The target is BolA-like protein 3 from ticks (Ixodoidea), possibly a single domain of it. The binder is a nanobody, and its site spans helices and adjoining loops, with a hydrophobic patch bordered by charged side chains.

Target sequence: MSTMSRILTGFISRFQAFRFLSHEALETNGEKSLASILQQKFPEASNIQVKDISGGCGAMYEVYVQSSIFRNLPRVQQHRLVNEALKTEIQDMHGIRIATAVPDK

Starting nanobody: ELQLVESGGGLVQAGGSLTVSCAASGFTSKVLFEHWSRQAPGKERELVANIFSKGPAIYADTVKGRFTISRDNAKNTLYLQMNSLKPEDTAMYYCARIGSLPGTDKYWGQGTQVTVSG

Computed backbone of the complex, before any changes:
Amino acid sequence: MSTMSRILTGFISRFQAFRFLSHEALETNGEKSLASILQQKFPEASNIQVKDISGGCGAMYEVYVQSSIFRNLPRVQQHRLVNEALKTEIQDMHGIRIATAVPDK
Amino acid sequence: ELQLVESGGGLVQAGGSLTVSCAASGFTSKVLFEHWSRQAPGKERELVANIFSKGPAIYADTVKGRFTISRDNAKNTLYLQMNSLKPEDTAMYYCARIGSLPGTDKYWGQGTQVTVSG
């Protein structure tokens, strides 16, 4: 990963690298279920990524939601929307890492 | 059947005020949050304001201080009071309701057009 990609482009590159690496790997049922819930709750999202970061146990997830609906919102409010959309599911987790983005023009 | 009906849009002069409403029906689950979004021709849909079941509301930076989101639980109706309207507020306005259970989210009715002239 280049140094520049560690903020915005690196965040996208890390998710693209994750997606590239998972091209040959099956998603877990937990990852699929959570991604489906996010797609339903953010129908304008242009990109949704979910990764179980607990070795497949479903205890911890990293989620990424890119949507135009976040435009003009501070980052913390973008994360709050995602957190609240998953409020029920989060109660069954030990942790969640949330990332959000606004699509480029 | 889950339904949302937006209404109250119209033509208003710049600097004016308008209230749009969103009547909800067919919902029996706990609400997590509700919001207003808007879409101008040729542009992507963007959030305008959001109200949670608890805690403070969220507003887009472009409307903060001018718009107020509120809810009348007895009427099961979501409101957006829009003051100091600007031509750039011209858009189709849509409401959404996000529930706690699967299949209890609703996006959107047909929308209500707000047009700000002058």

The patch includes target F42, I69, L73, L81 and A85, with K41, R80 and E84 around it. Numbering runs sequentially along each chain, not by an antibody scheme. All structures and binding changes are computational predictions, not laboratory measurements. Each variant is made from the current lead, initially the starting nanobody, and compared with it.

## L32→I and N50→I

Binder L32 in CDR1 rests against target K87, and N50 in CDR2 against target L81. With isoleucine at both, the variant scores far below the current lead and has no reliable pose. Branching near the backbone may fit poorly at either position.

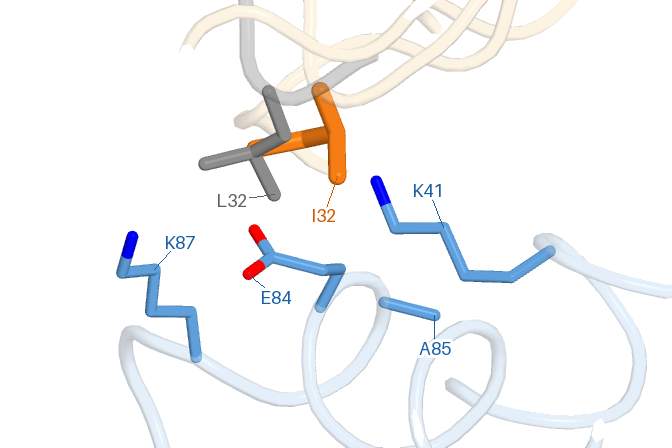
L32→I, with the old side chain gray, the new one orange and target K41, E84, A85 and K87 blue. Each close-up shows one of several predicted models, with close polar atoms joined by dashes; the description keeps to bonds found in a majority of the models.

## I98→Q and S100→T

In CDR3, I98 lies against target K41, while S100 grazes target T88. Mutating both is expected to reduce affinity sharply. No dependable complex emerges, perhaps because polar glutamine is a poor partner for the lysine's hydrocarbon stem.

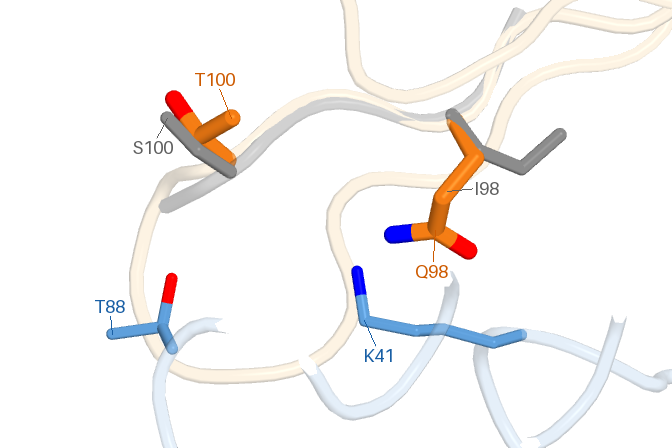
I98→Q and S100→T beside target K41 and T88.

## K54→W and I58→S

These CDR2 mutations replace K54, which only brushes target R80, and I58, which covers target Q77 and L81. The variant comes out far behind in the prediction, its placement uncertain. Serine may leave a gap, or tryptophan may crowd the edge.

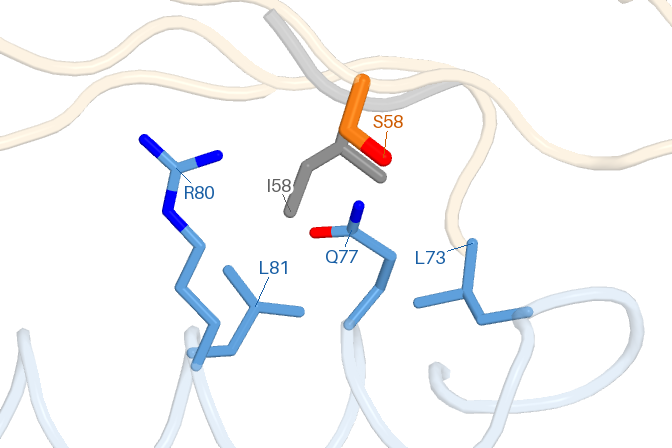
I58→S near target L73, Q77, R80 and L81.

## H35→L and S100→Y

Binder H35 has no consistent partner on the target, and S100 hardly reaches target T88. The modelled interaction gets much weaker with these mutations, and the pose becomes unreliable. Such sparse contacts do not explain the loss.

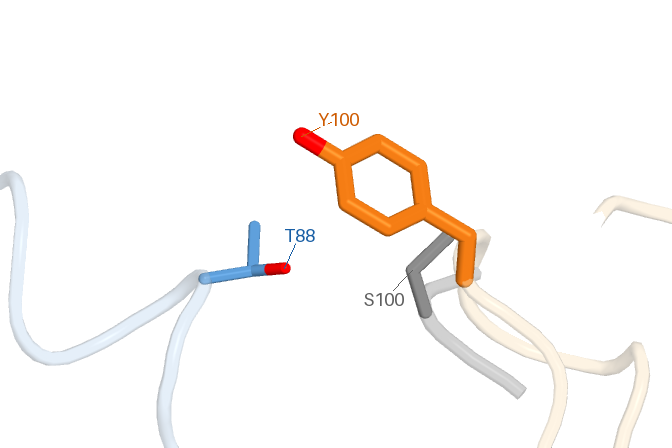
S100→Y beside target T88.

## D105→P

Proline replaces a CDR3 aspartate that forms a salt bridge with target K41. The variant scores far below the current lead, without a settled pose. Losing the charge, restricting the backbone, or both may upset this version of the loop.

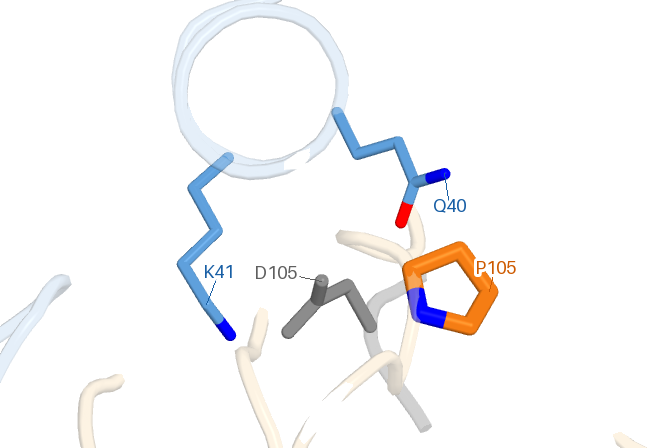
D105→P near target Q40 and K41.

## F52→L

The ring of binder F52 lies across target R80, L81 and E84. Leucine here is expected to reduce affinity greatly. The nanobody cannot be placed with confidence, suggesting that a smaller hydrophobic group does not substitute for the broad, flat ring.

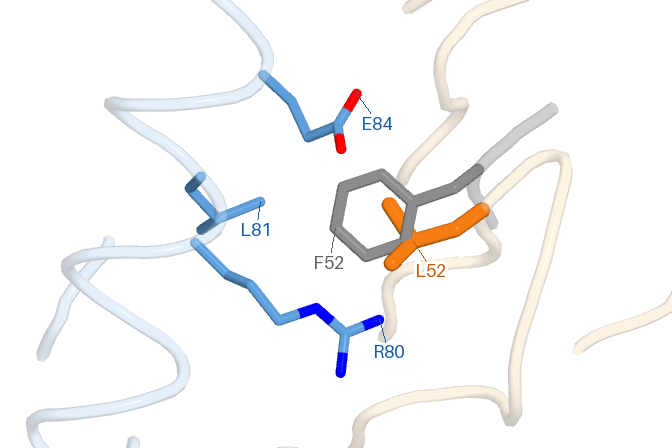
F52→L with target R80, L81 and E84.

## I58→V and G99→D

Binder I58 touches target Q77 and L81, and the backbone of G99 hydrogen-bonds to target K41. The double mutation falls far behind in the prediction and gives no trustworthy pose. Valine may cover too little, or CDR3 may need glycine's flexibility.

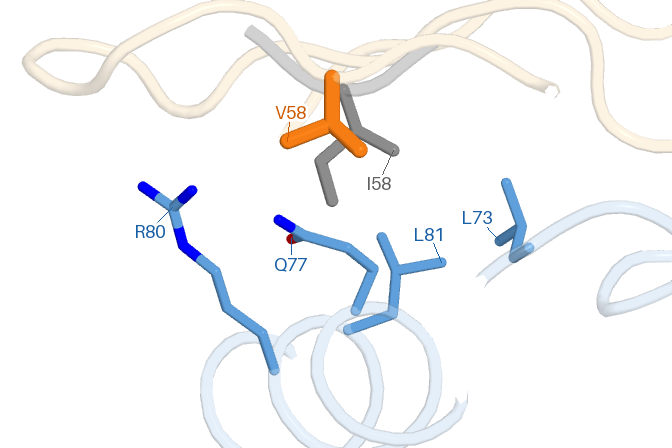
I58→V near target L73, Q77, R80 and L81.

## K106→A

Alanine replaces a CDR3 lysine that makes no lasting contact with the target. The modelled interaction gets much stronger, and this variant becomes the current lead.

A106 settles against target K41, while binder D105 loses its salt bridge to that residue, and G99 and Y107 their hydrogen bonds. Removing a long, positive side chain near the target's lysine probably allows a closer fit that outweighs those bonds.

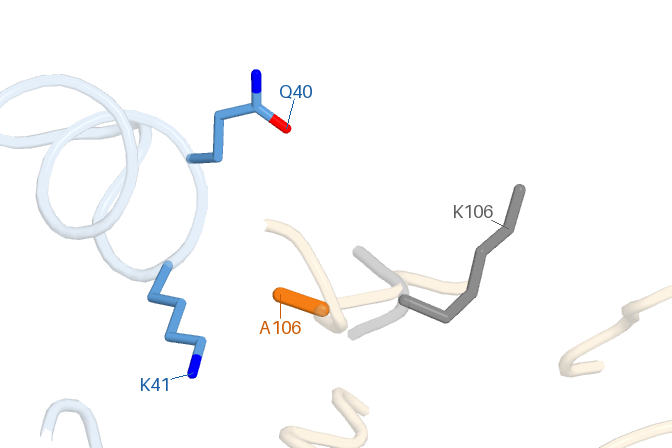
K106→A beside target Q40 and K41.

## F33→W

In the current lead, F33 of CDR1 sits on target L81, E84 and A85. Tryptophan scores about level with it, so phenylalanine stays. The larger ring also reaches target K41 and F42, but binder N50 parts from target L81, and A106 from target K41. Gains and losses appear to cancel.

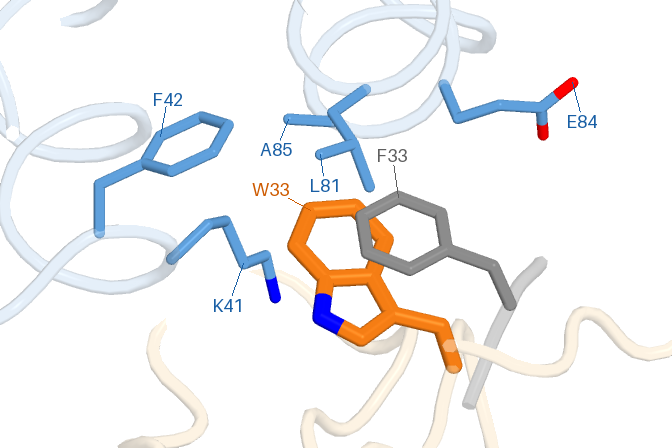
F33→W among target K41, F42, L81, E84 and A85.

## I98→W and G103→E

Binder I98 leans on target K41, and the G103 backbone hydrogen-bonds to target E89. Together, the mutations are expected to reduce affinity steeply. With the pose unresolved, crowding by tryptophan and repulsion between glutamates are both plausible causes.

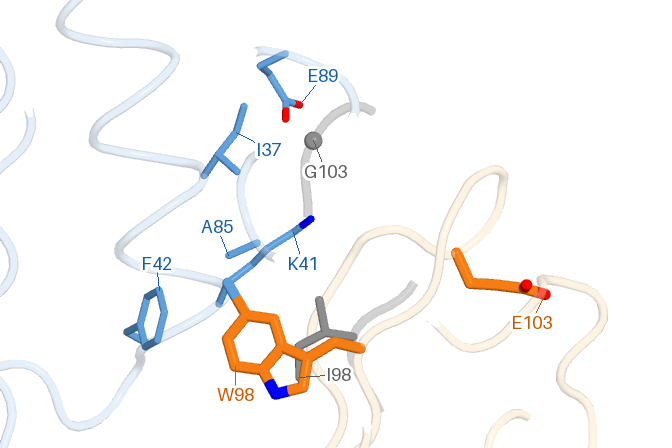
I98→W and G103→E with target I37, K41, F42, A85 and E89.

## F33→L and F52→D

Both binder rings touch target L81 and E84, with F33 also meeting target A85 and F52 target R80. Replacing them puts the variant far behind in the prediction, with no convincing pose. Stripping so much aromatic surface from one helix is the likely cost.

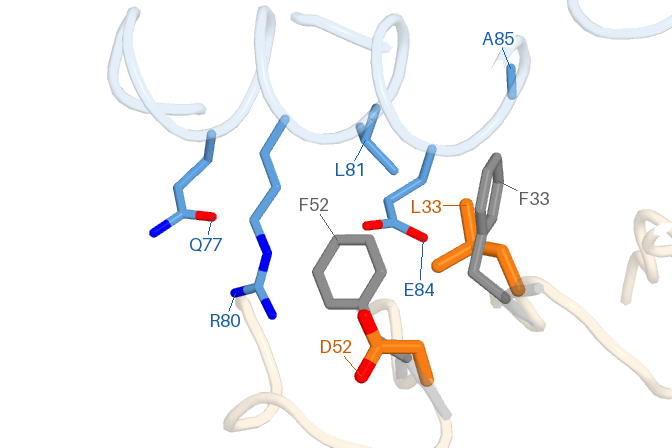
F33→L and F52→D along target R80, L81, E84 and A85.

## F33→Y

This mutation adds a hydroxyl to the ring that contacts target L81, E84 and A85. The variant scores below the current lead.

Y33 hydrogen-bonds to the target's E44 and K41 backbone, but the pose shifts, and the binder's own E44 loses its salt bridge with target R71. Satisfying the hydroxyl seems to pull the nanobody out of a better position.

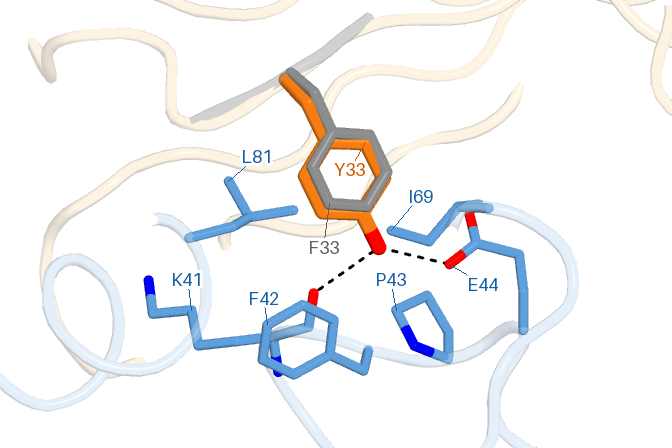
F33→Y among target K41, F42, E44, I69 and L81.

## L101→G and D105→P

Binder L101 and D105 each make only glancing contact with target K41 at this stage. The pair of mutations is expected to enhance affinity, and both enter the current lead.

Neither new residue touches much, but binder G99 regains its backbone hydrogen bond to target K41 and F33 reaches target F42, although R45 loses its salt bridge to target E44. The benefit may lie in loop shape. Proline, costly alone earlier, may be tolerated because D105 no longer has a salt bridge to lose, or because G101 compensates.

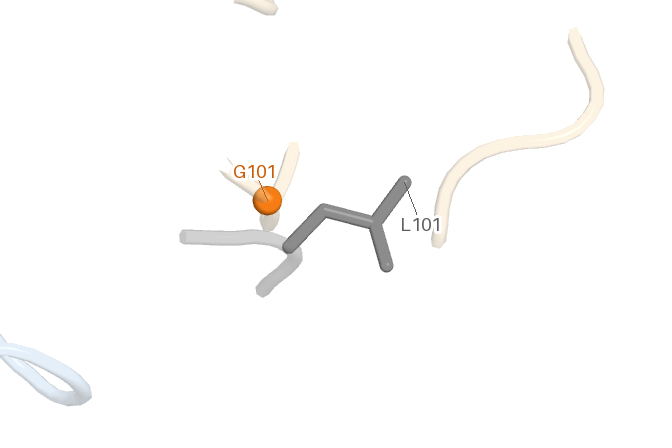
L101→G, with no target residue close enough to draw.

## P56→D and I58→E

In CDR2, the P56 backbone hydrogen-bonds to target R80, and I58 rests on target Q77 and L81. The variant comes out ahead in the prediction and becomes the current lead.

Both new carboxylates form salt bridges with target R80, E58 stays against target Q77, and binder N50 gains a hydrogen bond to that glutamine. Charge pairing probably explains the gain, though neither mutation is tested alone.

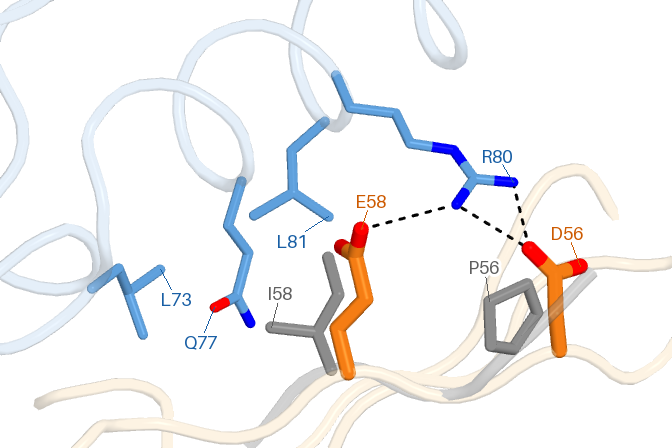
P56→D and I58→E near target L73, Q77, R80 and L81.

## F33→I and A106→Y

Binder F33 now contacts target F42, L81, E84 and A85. A106 nestles against target K41 and P43 and shares a backbone hydrogen bond with target Q40. With both mutated, the modelled interaction gets far weaker and the pose is uncertain. Isoleucine may underfill one site while tyrosine overfills the other.

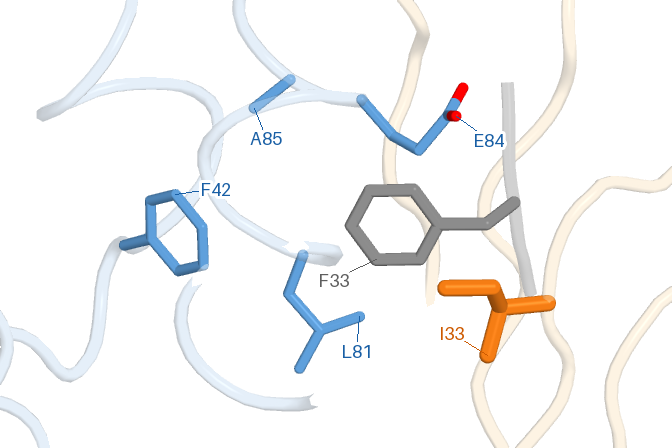
F33→I with target F42, L81, E84 and A85.

## A106→L

Here only the alanine adjoining target Q40, K41 and P43 changes. The variant scores far below the current lead. Leucine keeps those contacts, but binder F33 separates from target F42, and T104 loses its backbone hydrogen bond to target K41. The extra bulk probably displaces neighbouring parts of the interface.

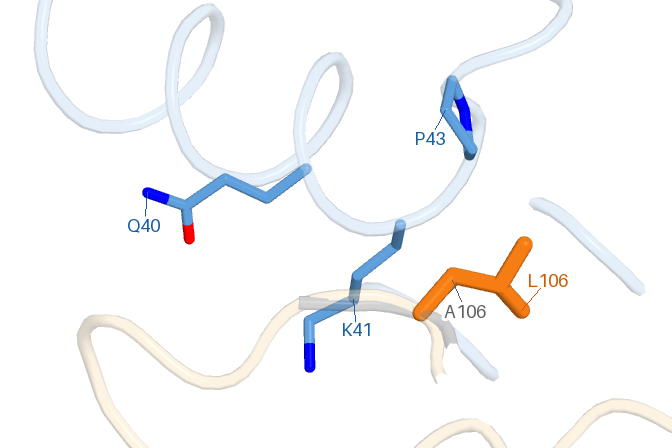
A106→L beside target Q40, K41 and P43.

## E58→Y and I98→W

Binder E58 pairs with target R80 and touches target Q77, while I98 meets target K41. Aromatic residues at both are expected to reduce affinity severely, and no reliable pose is found. Tyrosine cannot keep the salt bridge, and tryptophan may be too large, though it is never tested alone.

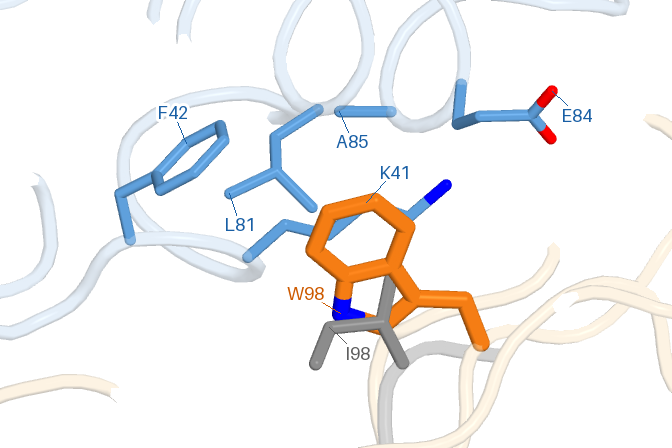
I98→W with target K41, F42, L81, E84 and A85.

## N50→L and Y59→Q

Binder N50 hydrogen-bonds to target Q77 and touches target L81, while Y59 skims target P74 and Q77. The variant comes out far behind in the prediction.

L50 lies against target L73 and L81 but cannot make that hydrogen bond, and Q59 scarcely reaches the target. Binder E58 also loses its salt bridge to target R80, and L47 its backbone bond to target I69. Added hydrophobic contact apparently cannot repay these polar losses.

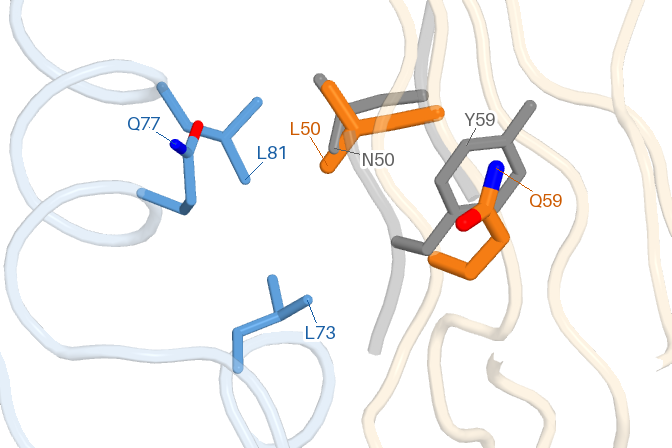
N50→L and Y59→Q near target L73, Q77 and L81.

## F52→E and E58→Q

Binder F52 spans target R80, L81 and E84, and E58 is salt-bridged to that arginine. With the two mutations, the modelled interaction gets weaker. E52 takes over a salt bridge to target R80, which neutral Q58 merely touches, but it leaves target L81 and sits close to target E84. Repulsion and lost packing probably both contribute.

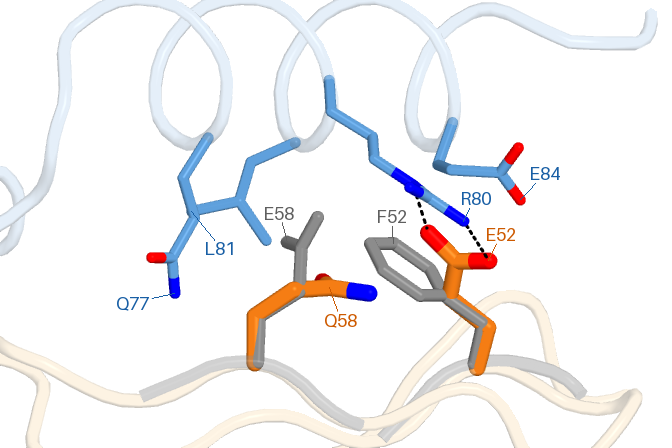
F52→E and E58→Q with target Q77, R80, L81 and E84.

## What the target favors

The best design carries P56→D, I58→E, L101→G, D105→P and K106→A. It scores far above the starting nanobody, and its interface is predicted with confidence.

Final sequence: ELQLVESGGGLVQAGGSLTVSCAASGFTSKVLFEHWSRQAPGKERELVANIFSKGDAEYADTVKGRFTISRDNAKNTLYLQMNSLKPEDTAMYYCARIGSGPGTPAYWGQGTQVTVSG

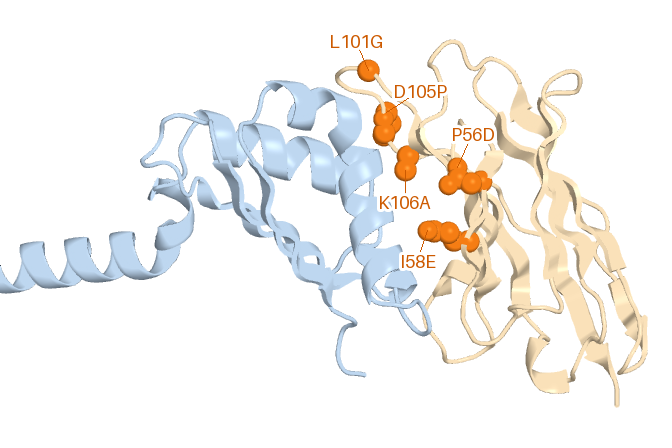
The final complex, with the target pale blue, the binder pale orange and side chains that differ from the start as orange spheres.

The predictions favor aromatic rings at binder positions 33 and 52, over target L81 and E84. Phenylalanine suits both, and tryptophan is tolerated at 33. They also favor acidic residues at 56 and 58 together around target R80, with N50 bonding to target Q77.

Against target Q40, K41 and P43, the preferred CDR3 has a small alanine at 106, retains I98 and G99, and combines G101 with P105, making its hydrogen bonds through the backbone. Binder framework residues 44–47 and 60–62, never varied here, hold the target's stretch from S68 to P74.

The predictions argue against lysine or leucine at binder position 106, tyrosine at 33 and leucine at 52. Less certainly, since the evidence comes from paired mutations, they also disfavor aliphatic residues at 33 or 50, acids at 52 and tryptophan at 98.